Target, the Mth938-like domain-containing protein from Profftella (possibly a single domain of it): MELKKIINTKHQTIVAYTNYGVKFRNGIFYTKSFLVSPEIDPIFWSINKYNFLTKKDFIHISKFNPSVVILGTGNIQHFIHPKLTYILTQKNIGIECMNNQAACRTYNILVSDDIKAMLALILD

Starting binder, a nanobody (VHH): QVQLVESGGGLVRTGGSLRLSCAASGSVYGYLRFKWYRQAPGLQREWIATIDNRGNTKYASSVEGRFTGSRENEETVYLYLNNLEPEDTAVYYCEVFVLSTLGYYWGQGTQVTVSS

Here is the predicted structure of the unmutated complex.
Amino acid sequence: MELKKIINTKHQTIVAYTNYGVKFRNGIFYTKSFLVSPEIDPIFWSINKYNFLTKKDFIHISKFNPSVVILGTGNIQHFIHPKLTYILTQKNIGIECMNNQAACRTYNILVSDDIKAMLALILD
Amino acid sequence: QVQLVESGGGLVRTGGSLRLSCAASGSVYGYLRFKWYRQAPGLQREWIATIDNRGNTKYASSVEGRFTGSRENEETVYLYLNNLEPEDTAVYYCEVFVLSTLGYYWGQGTQVTVSS
């Protein structure tokens, strides 16, 4: 029993969420939407509102091949039409939509358990 | 609100094989990943396998090559125990993380006893 305890010290996790932005464990603060996973640093994401999402966004996300996508849709949770996300379903990539605070918390939990999660966070 | 039931344990001779199963039920969704643990008498609970929602697996070094995990469906996973040794005698537990509740749920365990 050793891999479980080591994982928490290696992963870039979120230490603060505000309506204005997100602070990571390395001290960097992001005020624009981003994609992040345990294997990559945050990548700028040009979407600033949930209703601007397209199939192209989810095709792009699918290329990172995560086990699950946690989509933070802003201060409140918004529903995403299955037509937009069907590429993820076809690849057996899970997707869950929630408000940003819940998304950040959920992402931290998943990476602490060595789950290959991707956080897609929409900040406006 | 989530129940996990392990089954398939029993008495087996050294070198034998068993298949354990873990079945989850409840009014929830997102059974995101399962873990198998075991606890031998007088020892601490030991992680032995992880099976994610895509069927990817990881194993503790103590069982790698002998144990194989697989995912039947969203609610059910198996652990195939091969080339069993007396040291594998333990209660085997299943744990699941459920995304819709953000919760961890455990079964009551199934006993595996390996005789020489």

The site spans the target's N65 to V68, K91 to E96, a helical patch around T106 and L110, and D113 to K116. Numbering is sequential along each chain, with no antibody scheme. All structures and binding effects here come from modelling, and none is an experimental result.

Each step mutates the working design, the best binder so far. Initially this is the starting nanobody, which the model cannot reliably place on the target.

## Step 1: R33S

Q: What does R33S in CDR1 do?

A: It is predicted to impair binding. Neither version docks reliably, so contacts cannot explain the difference.

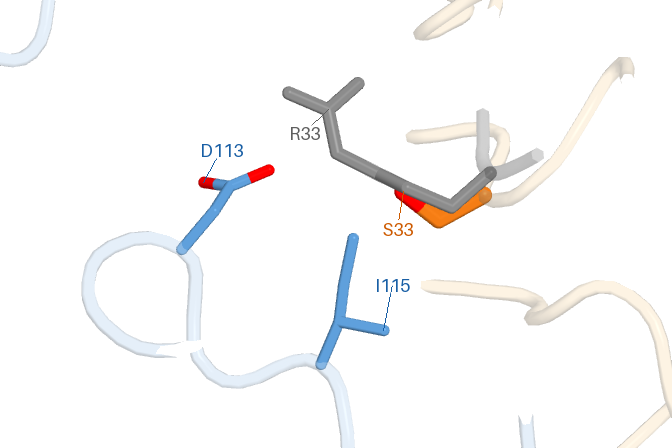
R33S near target D113 and I115, with the old side chain gray, the new one orange and target residues blue. The close-ups each come from a single predicted structure, whose polar contacts are dashed; some don't hold up in repeat predictions, and the text doesn't count them.

## Step 2: L99K

Q: How does L99K in CDR3 fare?

A: Computed binding goes down. The mutation adds charge at a hydrophobic position, but placement remains uncertain and the cause is unclear.

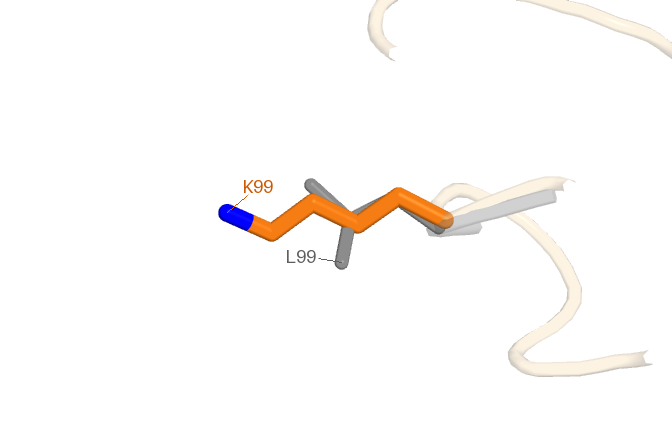
L99K, with the old binder laid onto the new pose and no target residue close enough to draw.

## Step 3: L99H

Q: What about L99H?

A: This is also predicted to impair binding, again with no dependable pose. Both polar replacements trail leucine, hinting at a hydrophobic preference.

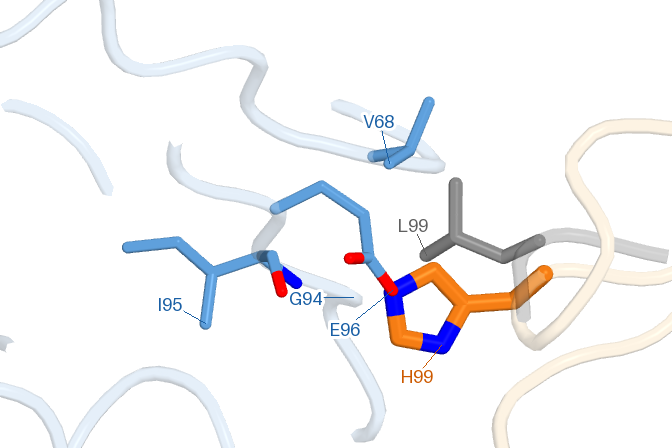
L99H near target V68, G94, I95 and E96, with the old binder laid onto the new pose.

## Step 4: L32I

Q: What follows from L32I in CDR1?

A: Computed binding goes up. The nanobody now has a credible pose, with I32 grazing target S67, V68, G94 and I115. Such light contact explains little, though isoleucine's branching near the backbone may help shape the loop. L32I enters the working design.

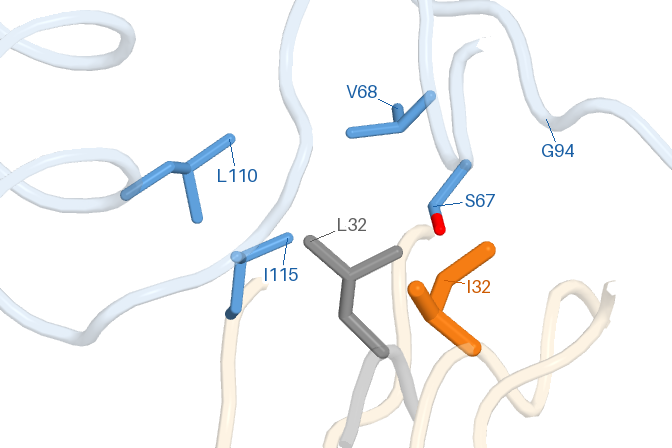
L32I beside target S67, V68, G94, L110 and I115.

## Step 5: L102D

Q: How does L102D in CDR3 affect binding?

A: Computed binding goes down sharply. L102 rests against target T106, whereas the aspartate variant has no reliable placement. A charged group probably suits this helical patch poorly.

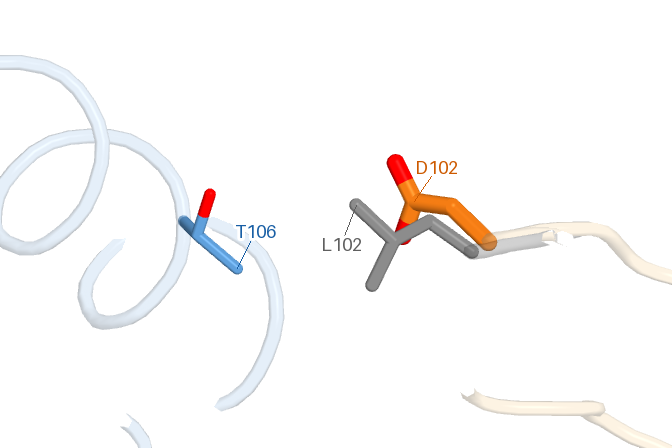
L102D near target T106, with the variant laid onto the earlier pose.

## Step 6: R54G

Q: What happens with R54G in CDR2?

A: The mutation is predicted to impair binding. R54 hydrogen-bonds to target N65 and the K91 backbone and leans on I93. Glycine has no side chain to cover this surface, and the pose becomes uncertain.

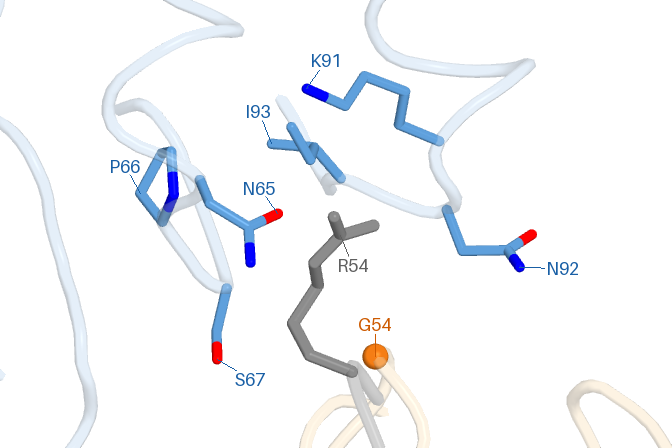
R54G beside target N65, K91, N92 and I93.

## Step 7: R54E

Q: And R54E?

A: Computed binding goes down steeply. The model can no longer place the binder. Glutamate cannot donate arginine's hydrogen bonds, and its charge may be unwelcome near the target's backbone oxygens.

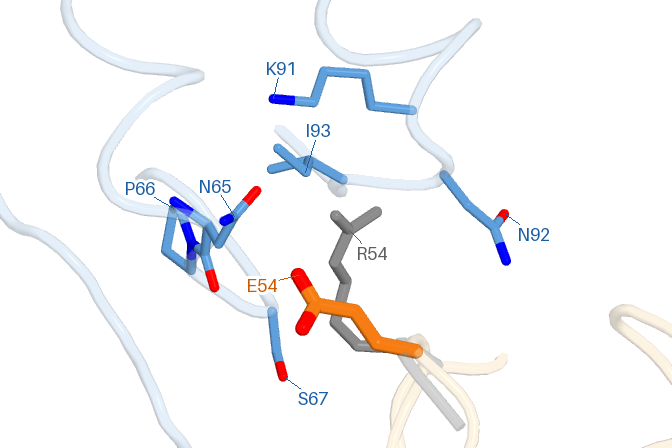
R54E near target N65, K91 and I93, with the variant laid onto the earlier pose.

## Step 8: R54N

Q: Where does R54N leave the design?

A: It is predicted to impair binding. A pose survives, but N54 only brushes target K91 and N92, without arginine's hydrogen bonds or contact with I93. A short polar side chain seems to offer too little here.

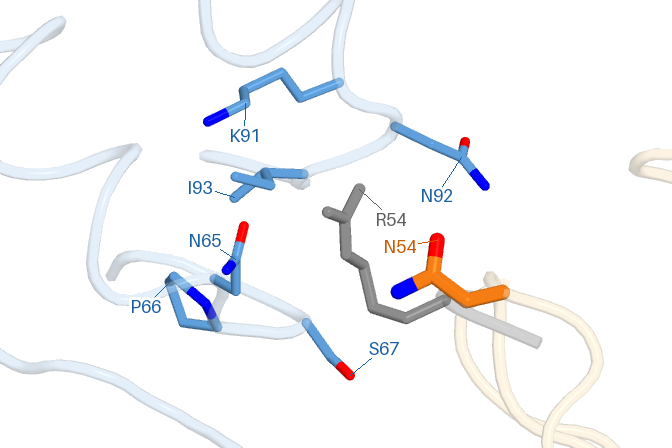
R54N beside target N65, K91, N92 and I93.

## Step 9: R33W and Y104S

Q: What do R33W and Y104S, in CDR1 and CDR3, do together?

A: They are predicted to impair binding severely. R33 forms a salt bridge and a backbone hydrogen bond with target D113 and touches I115, while Y104 lies against D113 and hydrogen-bonds to it. The variant has no settled pose. Disturbing both partners of D113 is a plausible cause, but the mutations cannot be judged separately.

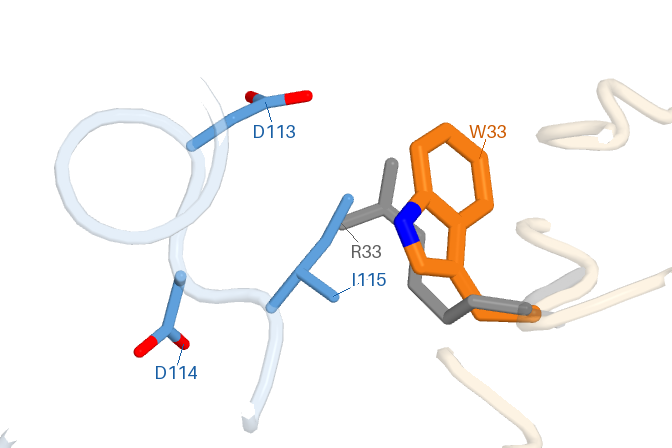
R33W near target D113, D114 and I115, with the variant laid onto the earlier pose.

## Step 10: F97N

Q: What is the effect of F97N in CDR3?

A: Computed binding goes down by a wide margin. F97 nestles against target L110 and I115, and with asparagine the docking becomes unreliable. A small amide is probably a poor substitute for a ring on this hydrophobic patch.

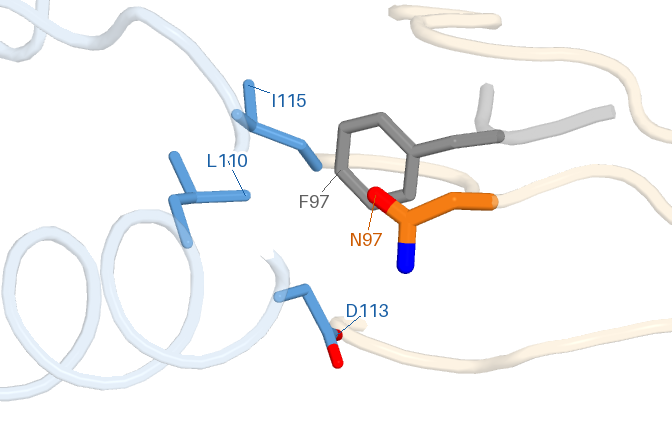
F97N beside target L110, D113 and I115.

## Step 11: N53A and S100T

Q: How do N53A in CDR2 and S100T in CDR3 fare together?

A: The pair is predicted to impair binding greatly. N53 hydrogen-bonds to target S67 and the backbones of S67 and N92, whereas S100 merely skims target E96. The variant cannot be placed with confidence. Losing the amide is the likelier cause, though this step does not isolate it.

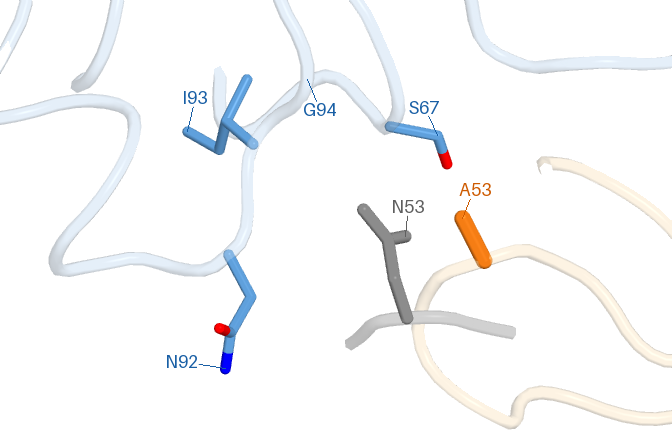
N53A beside target S67, N92, I93 and G94.

## Step 12: R33G

Q: What does R33G do?

A: Computed binding goes down. Glycine removes the side chain that engages target D113 and I115, and the pose becomes doubtful. Added loop flexibility may also contribute.

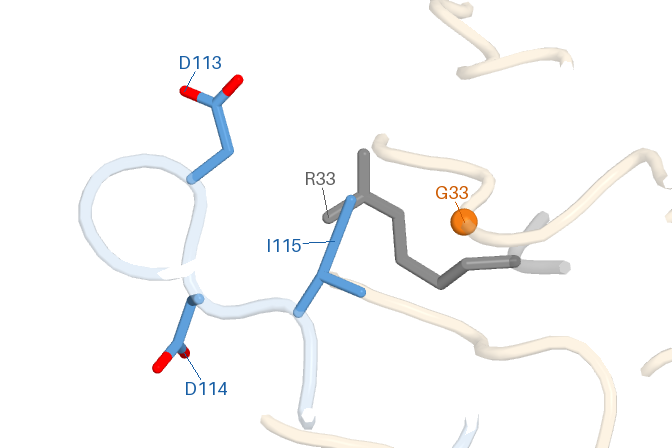
R33G beside target D113, D114 and I115.

## Step 13: N53Y and N56H

Q: What comes of combining N53Y and N56H in CDR2?

A: Computed binding goes down heavily, and no reliable pose remains. N56 has no steady contact to lose, while tyrosine may be too bulky for N53's place by target S67 and N92. Either mutation could still be responsible.

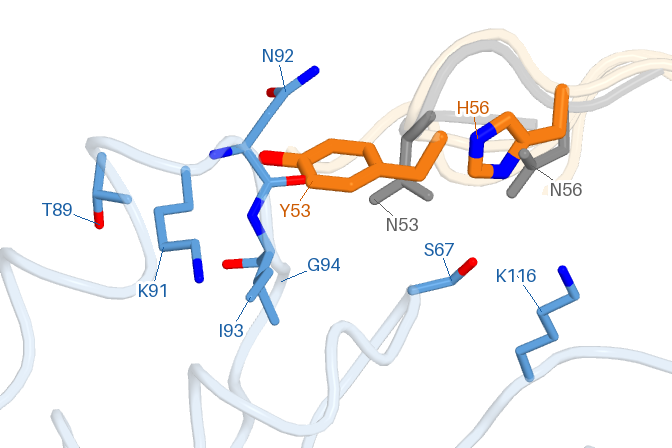
N53Y and N56H near target S67, N92 and K116, with the variant laid onto the earlier pose.

## Step 14: N56R

Q: How does N56R fare?

A: It is predicted to improve binding. Where asparagine makes no lasting contact, arginine hydrogen-bonds to target S67 and the N65 backbone and lies along K116. Binder D52 also gains a hydrogen bond to S67. These gains apparently outweigh the like charge of K116. The working design keeps N56R.

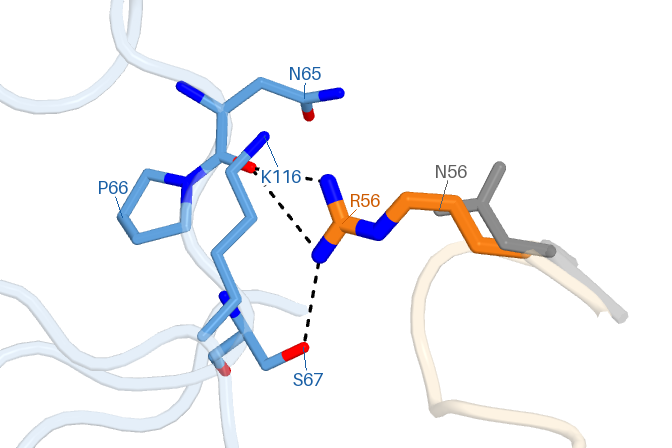
N56R beside target N65, P66, S67 and K116.

## Step 15: Y104K

Q: What does Y104K change?

A: Computed binding goes up markedly. Lysine still rests against target D113 but replaces tyrosine's hydrogen bond with a salt bridge, the likely source of the gain. Nearby contacts shift too: binder I32 settles against target I115, while binder R33 leaves it and binder L99 leaves target G94. Y104K is carried forward.

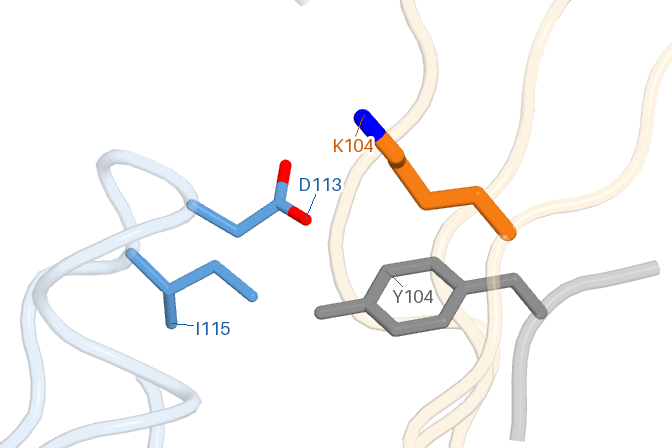
Y104K beside target D113 and I115.

## Step 16: R56S

Q: What happens with R56S?

A: It is predicted to impair binding. Serine holds no steady contact, giving up the hydrogen bonds to target N65 and S67. Binder R54 picks up the N65 backbone but loses its K91 hydrogen bond and I93 contact. Reach seems to matter more at position 56 than avoiding the charge of target K116.

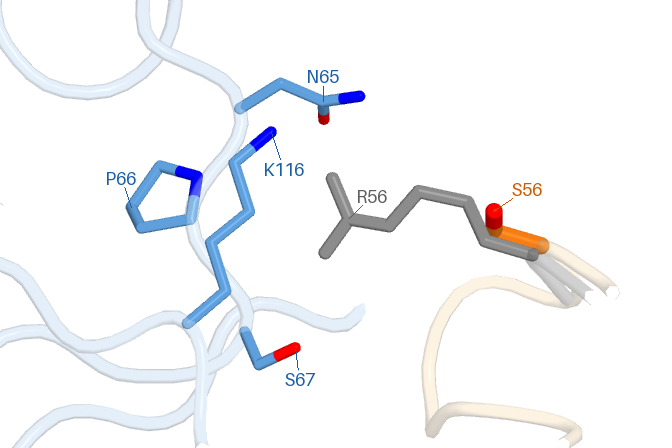
R56S beside target N65, P66, S67 and K116.

## Step 17: R33N and R54L

Q: What is the joint effect of R33N and R54L?

A: Together they are predicted to improve binding. N33 trades arginine's bonds with target D113 for a hydrogen bond to the D114 backbone. L54 gives up arginine's hydrogen bonds and lies against target N65 and N92.

Elsewhere, binder E95 no longer sits close to the like-charged target D113, and binder L102 loses contact with target I109. Binder K104 may make the R33 salt bridge dispensable, but neither mutation can be credited alone. Both join the working design.

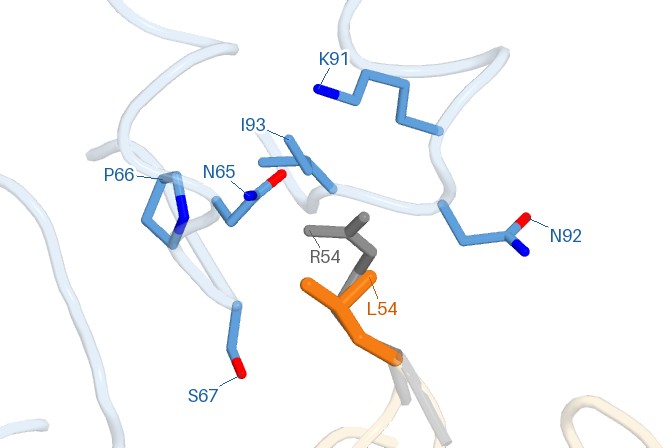
R54L beside target N65, K91, N92 and I93.

## Step 18: L54Y

Q: How does L54Y compare?

A: Computed binding goes down a long way. Tyrosine touches target N65, P66 and I93 and hydrogen-bonds to the P66 backbone, though it leaves N92. These contacts do not explain so large a loss. The rigid ring may strain the loop's fit.

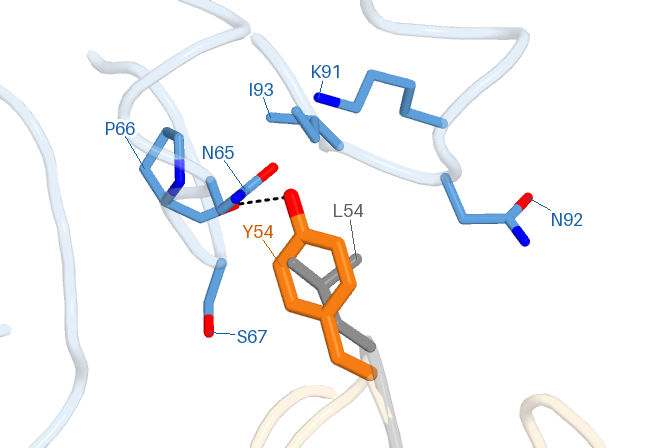
L54Y beside target N65, P66, N92 and I93.

## Step 19: N53S

Q: What does N53S do?

A: The mutation is predicted to impair binding. Serine makes only glancing contact with target S67 and N92, losing asparagine's hydrogen bonds. A new bond from binder K35 to the target D113 backbone does not compensate. This single mutation supports the inference that the amide matters in steps 11 and 13.

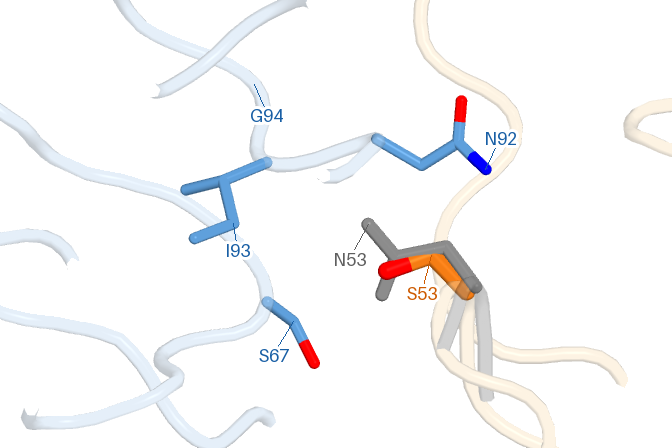
N53S beside target S67, N92, I93 and G94.

## The resulting design

The best design comes from step 17 and carries L32I, R33N, R54L, N56R and Y104K. It has a confidently modelled interface and is predicted to bind far better than the start.

Final binder: QVQLVESGGGLVRTGGSLRLSCAASGSVYGYINFKWYRQAPGLQREWIATIDNLGRTKYASSVEGRFTGSRENEETVYLYLNNLEPEDTAVYYCEVFVLSTLGKYWGQGTQVTVSS

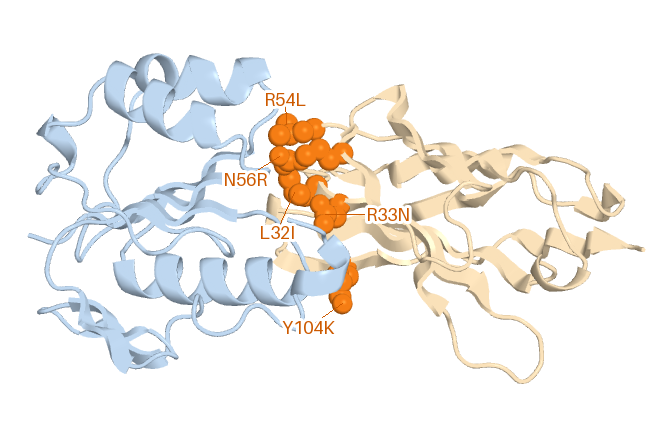
The final complex, with the target pale blue, the binder pale orange and side chains that differ from the start as orange spheres.

## What this target wants

The predictions favor a positive partner for target D113, with lysine at binder position 104 giving the clearest gain. They also favor hydrophobic side chains in CDR1 and CDR3: I32 against target I115, F97 on L110 and I115, L99 on V68 and E96, and L102 on T106. Binder Y29 also hydrogen-bonds to target E96, although no step tests it.

Around target N65, S67 and N92, the model prefers well-placed hydrogen bonds, from an asparagine at binder position 53 and a long arginine at 56. Leucine at 54 and asparagine at 33 are favored as a pair, tested only with K104 present.

The predictions argue against the polar or charged replacements tried at binder positions 97, 99 and 102, serine at 53 or 56, and glycine or serine at 33. At 54, glycine and asparagine fare poorly, and glutamate and tyrosine bring large computed losses.